# Side-chain chemistry of a minibinder against TeaD

The site considered here on the TRAP-T-associated universal stress protein TeaD, from Betaproteobacteria, posed a mixed chemical problem. An exposed β-strand offered backbone hydrogen bonds, while the helices and loops around it presented nonpolar, aromatic and charged side chains close together. A binder had to cover this surface without paying too much to strip water from its polar groups.

Target sequence: MFHTILIAYDGSNAADKAFDYALDLAHQYGANLHVLSVERPPEIAEDIETEALLEQAEAFFEKHFSELRERVGAAGVVAHFNVRVGHPAEQIVLGAEELRADLIVTGHRGRGVFHRWLLGSVSRLVIAYAHCPVMVVR

Starting minibinder, 73 residues: DDDYDIVLLVFPSGKVAVLFIKKDAPSRLYPEELEDLLNAAADFTEKEADEGGGTPIYVPFFPSLDEAEEALQ

All structures and changes in binding described here were computed, and none was verified by experiment.

In the starting model, the binder's first strand paired with the backbone of target V134, V136 and R138. Its first helix lay against the target helix bearing Y21, D24 and Y29, and its second helix reached target L119, R124 and I127. Each trial applied two mutations to the running best binder and was ranked against it.

## 1. R28→L and L65→N

The mutations R28→L and L65→N were together predicted to be deleterious. In the binder's first helix, leucine kept the backbone hydrogen bond to target D24 but could not replace the arginine's salt bridge to target D20. In the second helix, L65 had rested on target L119 and I127, whereas the polar asparagine only grazed L119. Either loss could have been responsible, and the starting design remained the running best.

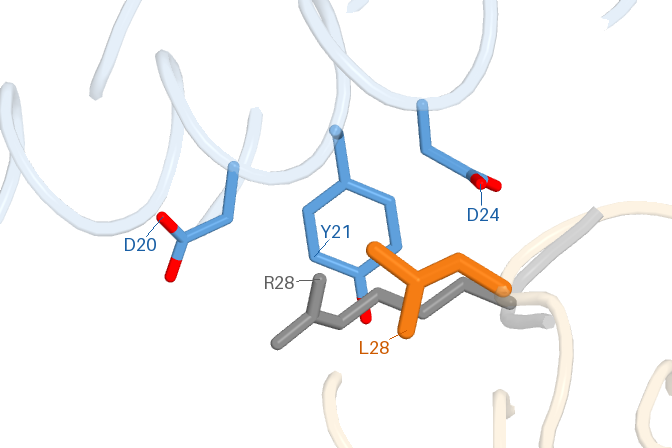
R28→L beside target D20, Y21 and D24, with the old side chain in gray, the new one in orange and target residues in blue. The close-ups each come from a single predicted structure, whose polar contacts are dashed; the text counts only contacts that most of the models share.

## 2. P31→A and P60→K

With P31→A and P60→K, the design ranked higher and became the running best. Binder A31, in the first helix, still lay against target Q28 and Y29 and added a backbone hydrogen bond to Y29. Nearby, binder Y30 gained contact with target Y21 and a hydrogen bond to target D24, while binder R28 lost its hold on both. Removing the proline ring may have let the helix settle differently. Position 60, in the third strand, had no stable target contact in either form, although its contribution was not tested separately.

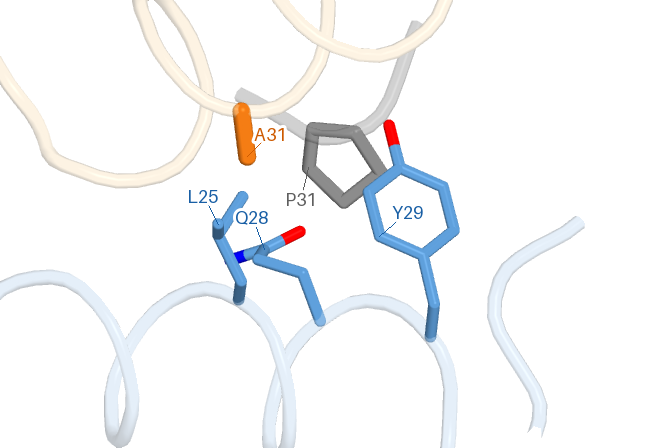
P31→A near target L25, Q28 and Y29, with the old binder superimposed on the new pose.

## 3. I6→F and E69→K

Combining I6→F with E69→K was predicted to be strongly deleterious. The binder adopted a different pose, in which position 6 of its first strand paired with target V134 instead of R138. Binder E69 had formed a salt bridge with target R124, but the lysine lay by target M1, Q28 and Y29. Charge repulsion or the bulkier strand residue may have disfavored the original arrangement.

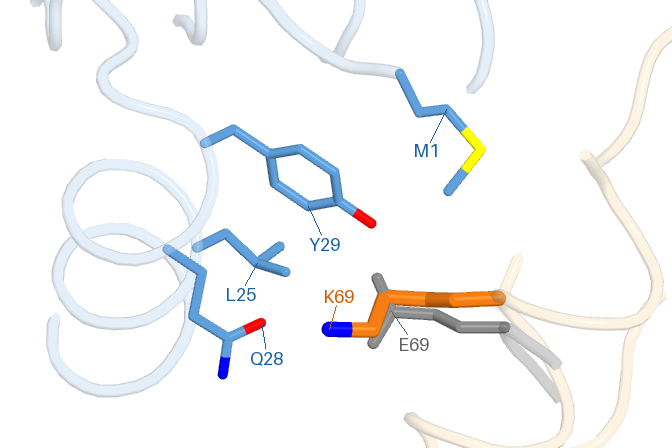
E69→K with target M1, L25, Q28 and Y29, the old binder being overlaid on the new pose.

## 4. L9→V and E35→D

L9→V and E35→D were predicted to be neutral as a pair and were not retained. Valine preserved the first strand's nonpolar contact with target M135. In the first helix, the shorter aspartate still touched target Y29 but lost the hydrogen bond to it and the contact with target M1. Modest shortening therefore seemed tolerable at both positions.

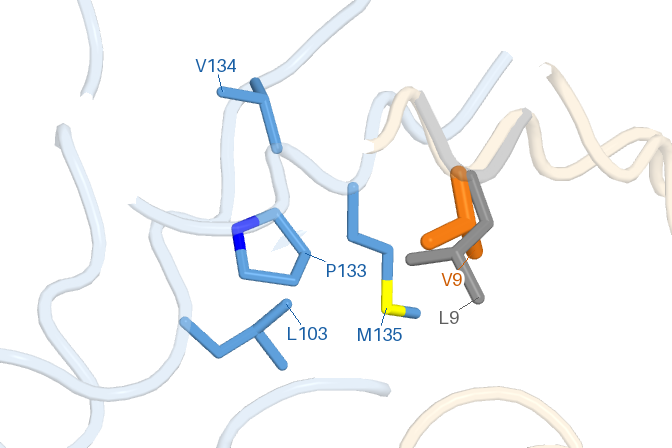
L9→V among target L103, P133, V134 and M135.

## 5. V7→R and L38→W

The design carrying V7→R and L38→W ranked far lower. Binder V7, in the first strand, had sat among target Y21, M135 and V137, and arginine brought a long, charged side chain into the same largely nonpolar setting. Binder D5 also lost its salt bridge to target K17 and its hydrogen bond to target Y21. In the first helix, tryptophan added target L103 to the existing contacts with F2 and P133. Burial of charge was a plausible cause, though crowding by tryptophan could not be excluded.

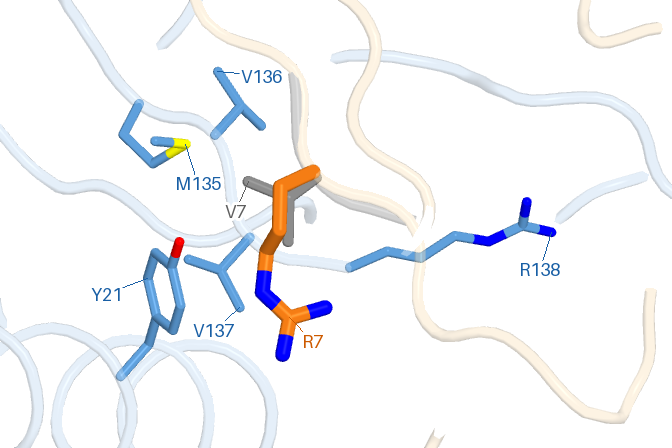
V7→R with target Y21, M135, V136, V137 and R138.

## 6. V10→F and L65→F

Introducing V10→F and L65→F lowered the ranking. Binder F10 kept the strand pairing with target V134 and reached beyond target I127 to L119 and V136. In the second helix, F65 retained target L119 but lost I127. Two aromatic rings may have competed for a patch that the smaller aliphatic residues had shared comfortably.

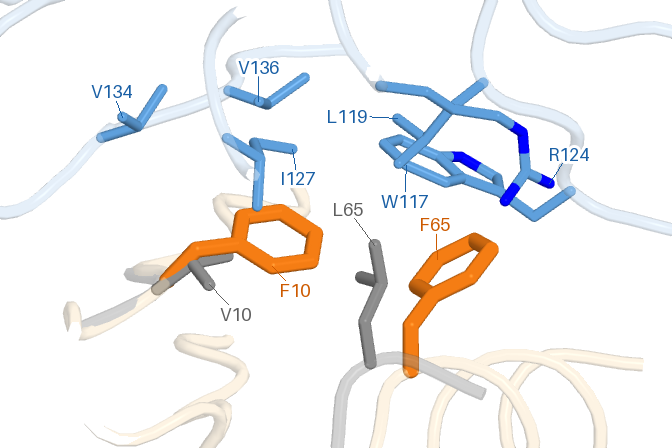
V10→F and L65→F with target W117, L119, R124, I127, V134 and V136.

## 7. A31→I and E69→M

A31→I with E69→M left the ranking essentially unchanged, and neither was kept. Isoleucine extended the first helix's contacts to target D24 and L25 but gave up the backbone hydrogen bond to target Y29. Methionine lay on target L118 and L119, while binder D66 took over the salt bridge to target R124. This replacement may have cushioned the loss of the glutamate.

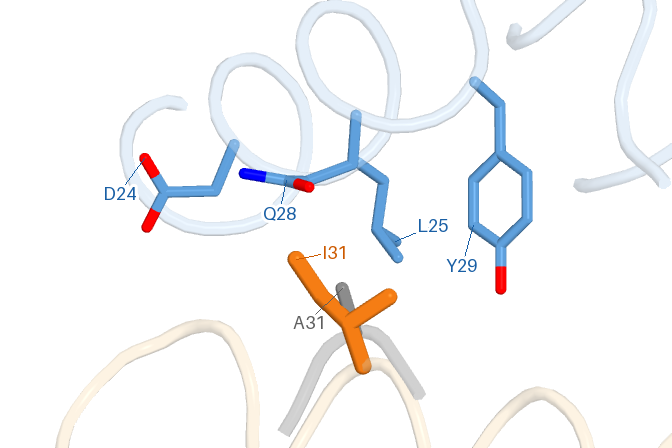
A31→I alongside target D24, L25, Q28 and Y29.

## 8. S27→E and L34→V

The predicted effect of S27→E and L34→V, both in the first helix, was neutral. Glutamate placed a negative charge near target D24, and valine kept contact with target L25 while losing M135. Both changes looked mildly unfavorable, so the contacts did not readily explain the absence of a penalty. The running best was unchanged.

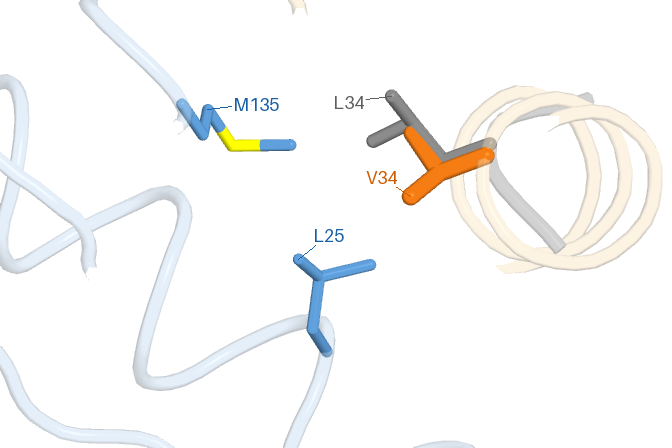
L34→V next to target L25 and M135.

## 9. D5→F and V10→A

Two first-strand mutations, D5→F and V10→A, were jointly predicted to be deleterious. Phenylalanine touched target K17 but could supply neither the aspartate's salt bridge to it nor the hydrogen bond to target Y21. Alanine preserved the backbone pairing with target V134 and still met target I127, though with less nonpolar surface to offer. The lost polar bonds were the more evident explanation, but the smaller side chain may also have contributed.

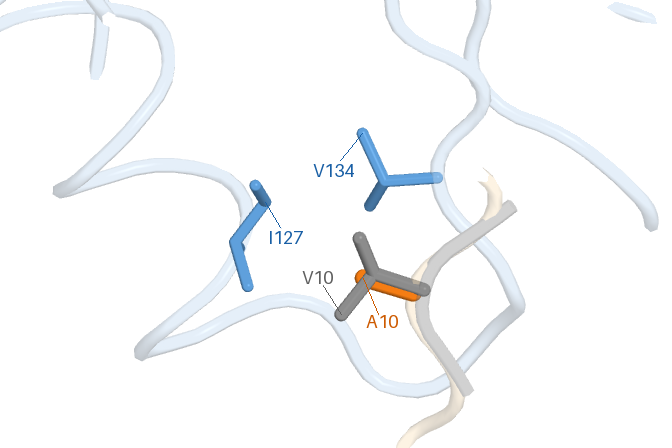
V10→A beside target I127 and V134.

## 10. D5→L and R28→E

After D5→L and R28→E, the design ranked lower. Leucine rested on target Y21 without hydrogen bonding to it, and the salt bridge to target K17 disappeared. Binder R28 had only brushed target Q28 in the running best, and glutamate made fuller contact there. Together with trial 9, this suggested that hydrophobic contact was a poor substitute for binder D5, although added negative charge near an acidic target helix could also have mattered.

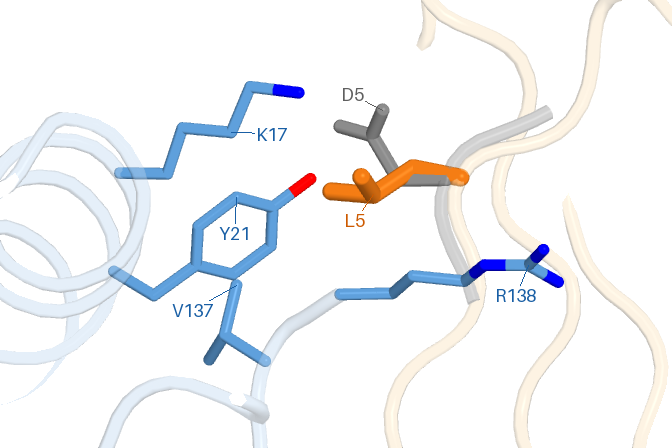
D5→L with target K17, Y21, V137 and R138.

## 11. Y30→F and L38→K

Y30→F and L38→K were predicted to be beneficial, and both first-helix mutations entered the running best. Without its hydroxyl, the ring at position 30 no longer bonded to target D24 and instead nestled among target Y21, L25 and M135. Binder S27 supplied a hydrogen bond to D24 in its place.

Binder K38 kept contact with target F2 and exchanged contact with target P133 for a salt bridge to target D102. Lysine suits such a boundary because its methylene groups can lie on a ring while its charged tip reaches an acid. Either mutation, or both, apparently outweighed the lost hydrogen bond between binder E35 and target Y29.

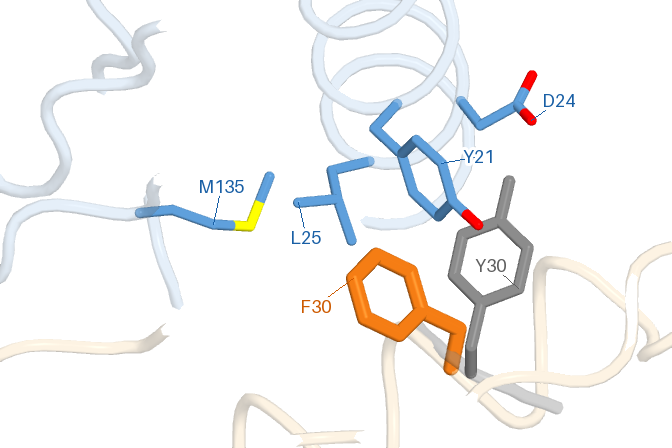
Y30→F among target Y21, D24, L25 and M135.

## 12. D2→P and E32→A

D2→P and E32→A gave a design that ranked level with the running best and was set aside. Neither the loop position 2 nor the helical position 32 engaged the target consistently, before or after mutation. Binder L8 and L72 lost their contacts with target W117 at no evident cost.

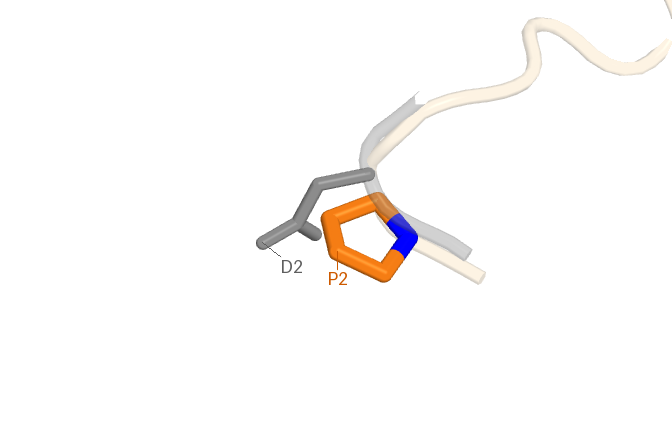
D2→P, with no target residue near enough to be shown.

## 13. F11→I and F30→S

The pairing of F11→I with F30→S was predicted to be deleterious. In the first strand, isoleucine scarcely reached target P133, on which the phenylalanine had rested. Serine at position 30 vacated the patch formed by target Y21, L25 and M135, and binder L9 also lost M135. New backbone hydrogen bonds from binder L29 and A31 to target Q28 evidently did not compensate. At least one of the two rings thus appeared to provide useful nonpolar coverage.

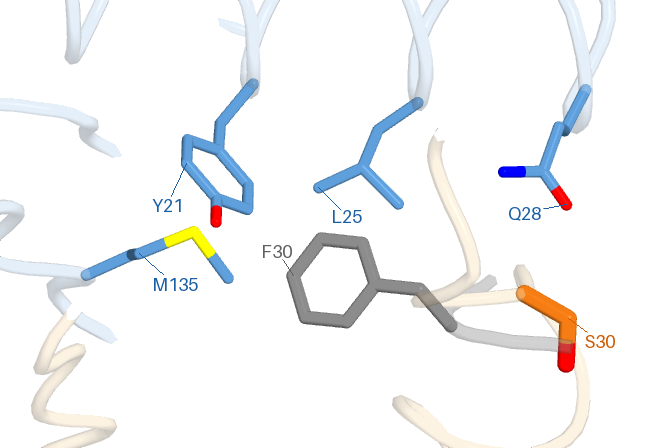
F30→S with target Y21, L25, Q28 and M135.

## 14. S27→K and Q73→N

S27→K and Q73→N were predicted to be neutral and were not carried forward. Lysine replaced the serine's hydrogen bond to target D24 with a salt bridge. At the binder's C-terminus, asparagine bonded to the backbone of target W117, which glutamine had hardly touched. Polar bonds compete with hydration, which may explain why these brought no net gain.

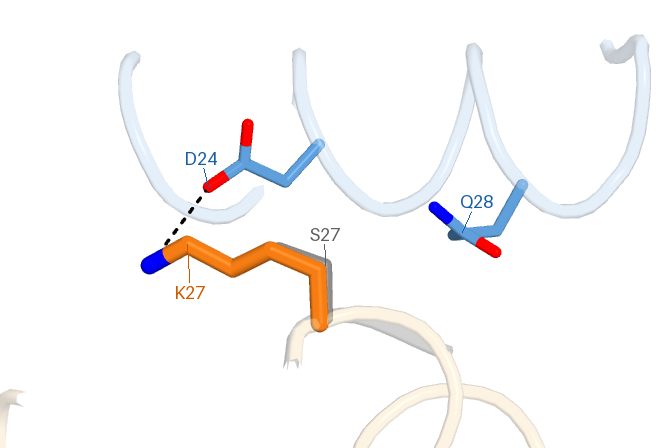
S27→K near target D24 and Q28.

## 15. E32→A and L34→M

The ranking held steady with E32→A and L34→M, so the running best stood. Binder position 32 again made no lasting contact. Methionine at position 34 kept the leucine's contacts with target F2 and L25 and also reached target M135. Since binder V7, L9 and F30 already covered that residue, further contact may have had little to add.

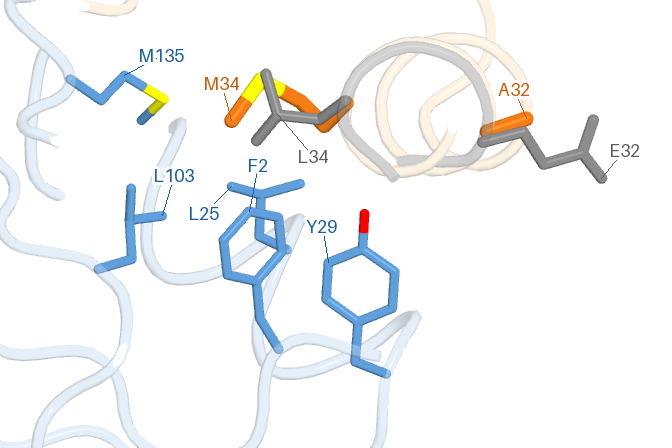
L34→M and E32→A with target F2, L25, Y29, L103 and M135.

## 16. S27→K and A49→S

Pairing S27→K with A49→S had a neutral predicted effect, and neither was adopted. The lysine again formed a salt bridge with target D24, this time without touching target Q28. Binder position 49 lay in a loop and had no persistent target contact as either residue. The salt bridge seemed to be worth about as much as the serine's interactions.

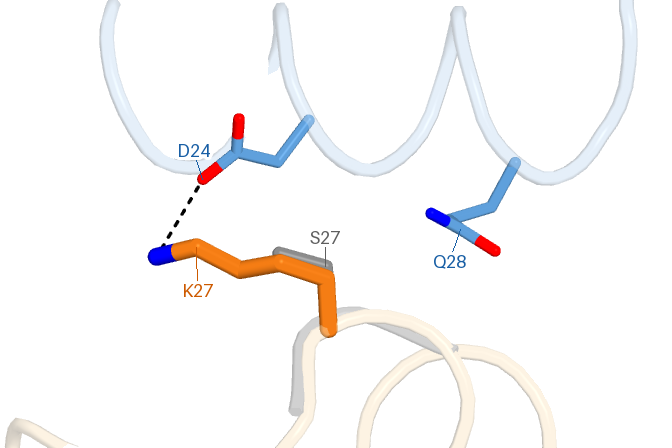
S27→K alongside target D24 and Q28.

## 17. D5→Y and E35→Y

A design with D5→Y and E35→Y ranked lower. Binder Y5 made only glancing contact with target Y21, forfeiting the hydrogen bond to it and the salt bridge to target K17, and binder I21 lost its contact with the same tyrosine. Binder Y35 lay on target M1 as the glutamate had. The pattern again pointed to the loss of the aspartate, although that change was never made alone.

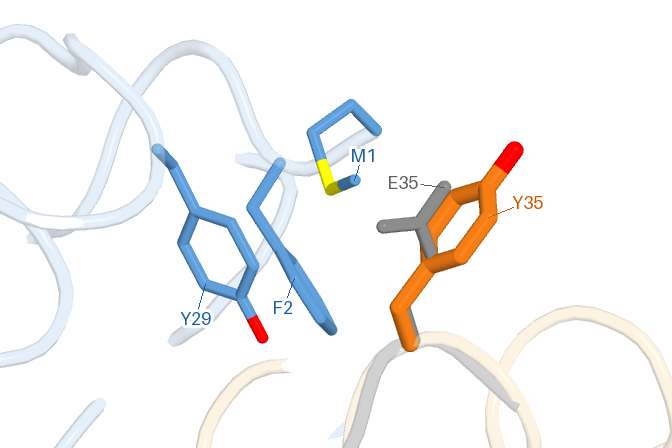
E35→Y beside target M1, F2 and Y29.

## 18. L34→M and Q73→N

Together, L34→M and Q73→N were predicted to be neutral. Methionine again reached target M135, asparagine again bonded to the backbone of target W117, and binder E35 gained a backbone hydrogen bond to target Y29. These additional contacts did not translate into a higher rank, and the mutations were dropped.

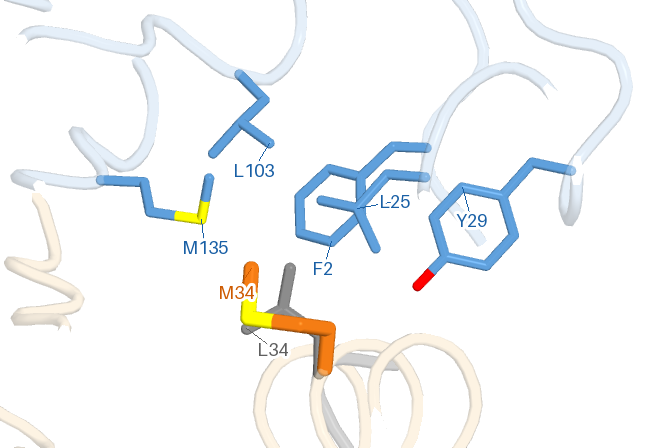
L34→M among target F2, L25, Y29, L103 and M135.

## 19. S27→K and E35→K

With S27→K and E35→K, the design ranked about equal to the running best and did not replace it. Binder K27 paired with target D24 as before. Position 35 kept its contact with target M1 despite the charge reversal, suggesting that this contact depended little on charge.

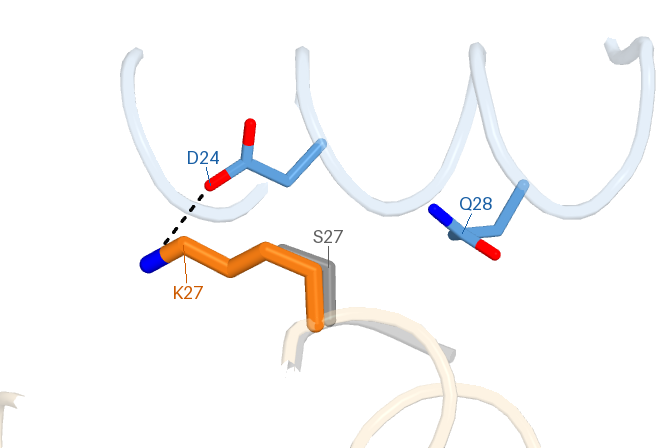
S27→K with target D24 and Q28.

## The resulting design and the preferences of the site

The best design overall came from trial 11 and carried Y30→F, P31→A, L38→K and P60→K. It ranked far higher than the starting design, and its interface was predicted with confidence.

Final sequence: DDDYDIVLLVFPSGKVAVLFIKKDAPSRLFAEELEDLKNAAADFTEKEADEGGGTPIYVKFFPSLDEAEEALQ

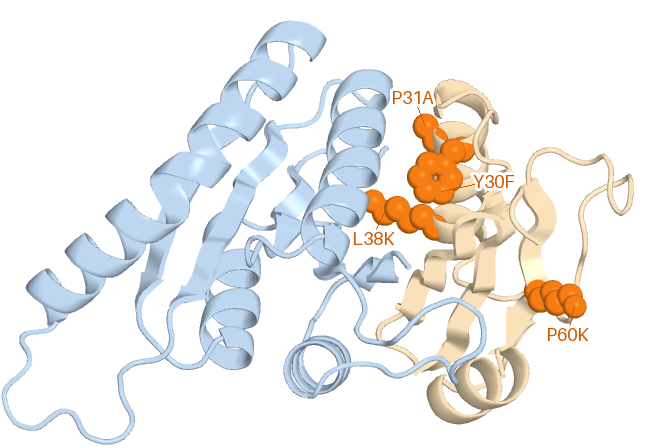
The final complex, with the target in pale blue, the binder in pale orange and side chains that differ from the start as orange spheres.

Because mutations came in pairs, preferences at single positions remained inferences. The predictions favored a binder whose first strand paired through positions 6, 8 and 10 with the backbone of target R138, V136 and V134. Along that strand, they favored aspartate at 5 for target K17 and Y21, compact aliphatic residues at 7, 9 and 10, and phenylalanine at 11 over target P133.

In the first helix, the preferred combination was phenylalanine at 30 against target Y21, L25 and M135, alanine rather than proline at 31, a nonpolar residue at 34, and lysine at 38 between target F2 and D102. The second helix fared best with leucine at 65 on target L119 and I127 and an acidic residue within reach of target R124. Binder positions 27, 32 and 35 tolerated substitution without predicted gain.

The changes to avoid were those found in lower-ranked designs: replacing binder D5 with a hydrophobic or aromatic residue, removing the rings at 11 and 30, markedly enlarging or shrinking position 10, and making position 65 polar or aromatic. The largest predicted penalties came from pairs that combined added bulk at 6 or 38 with a positive charge placed beside target R124 or in the nonpolar surroundings of binder position 7.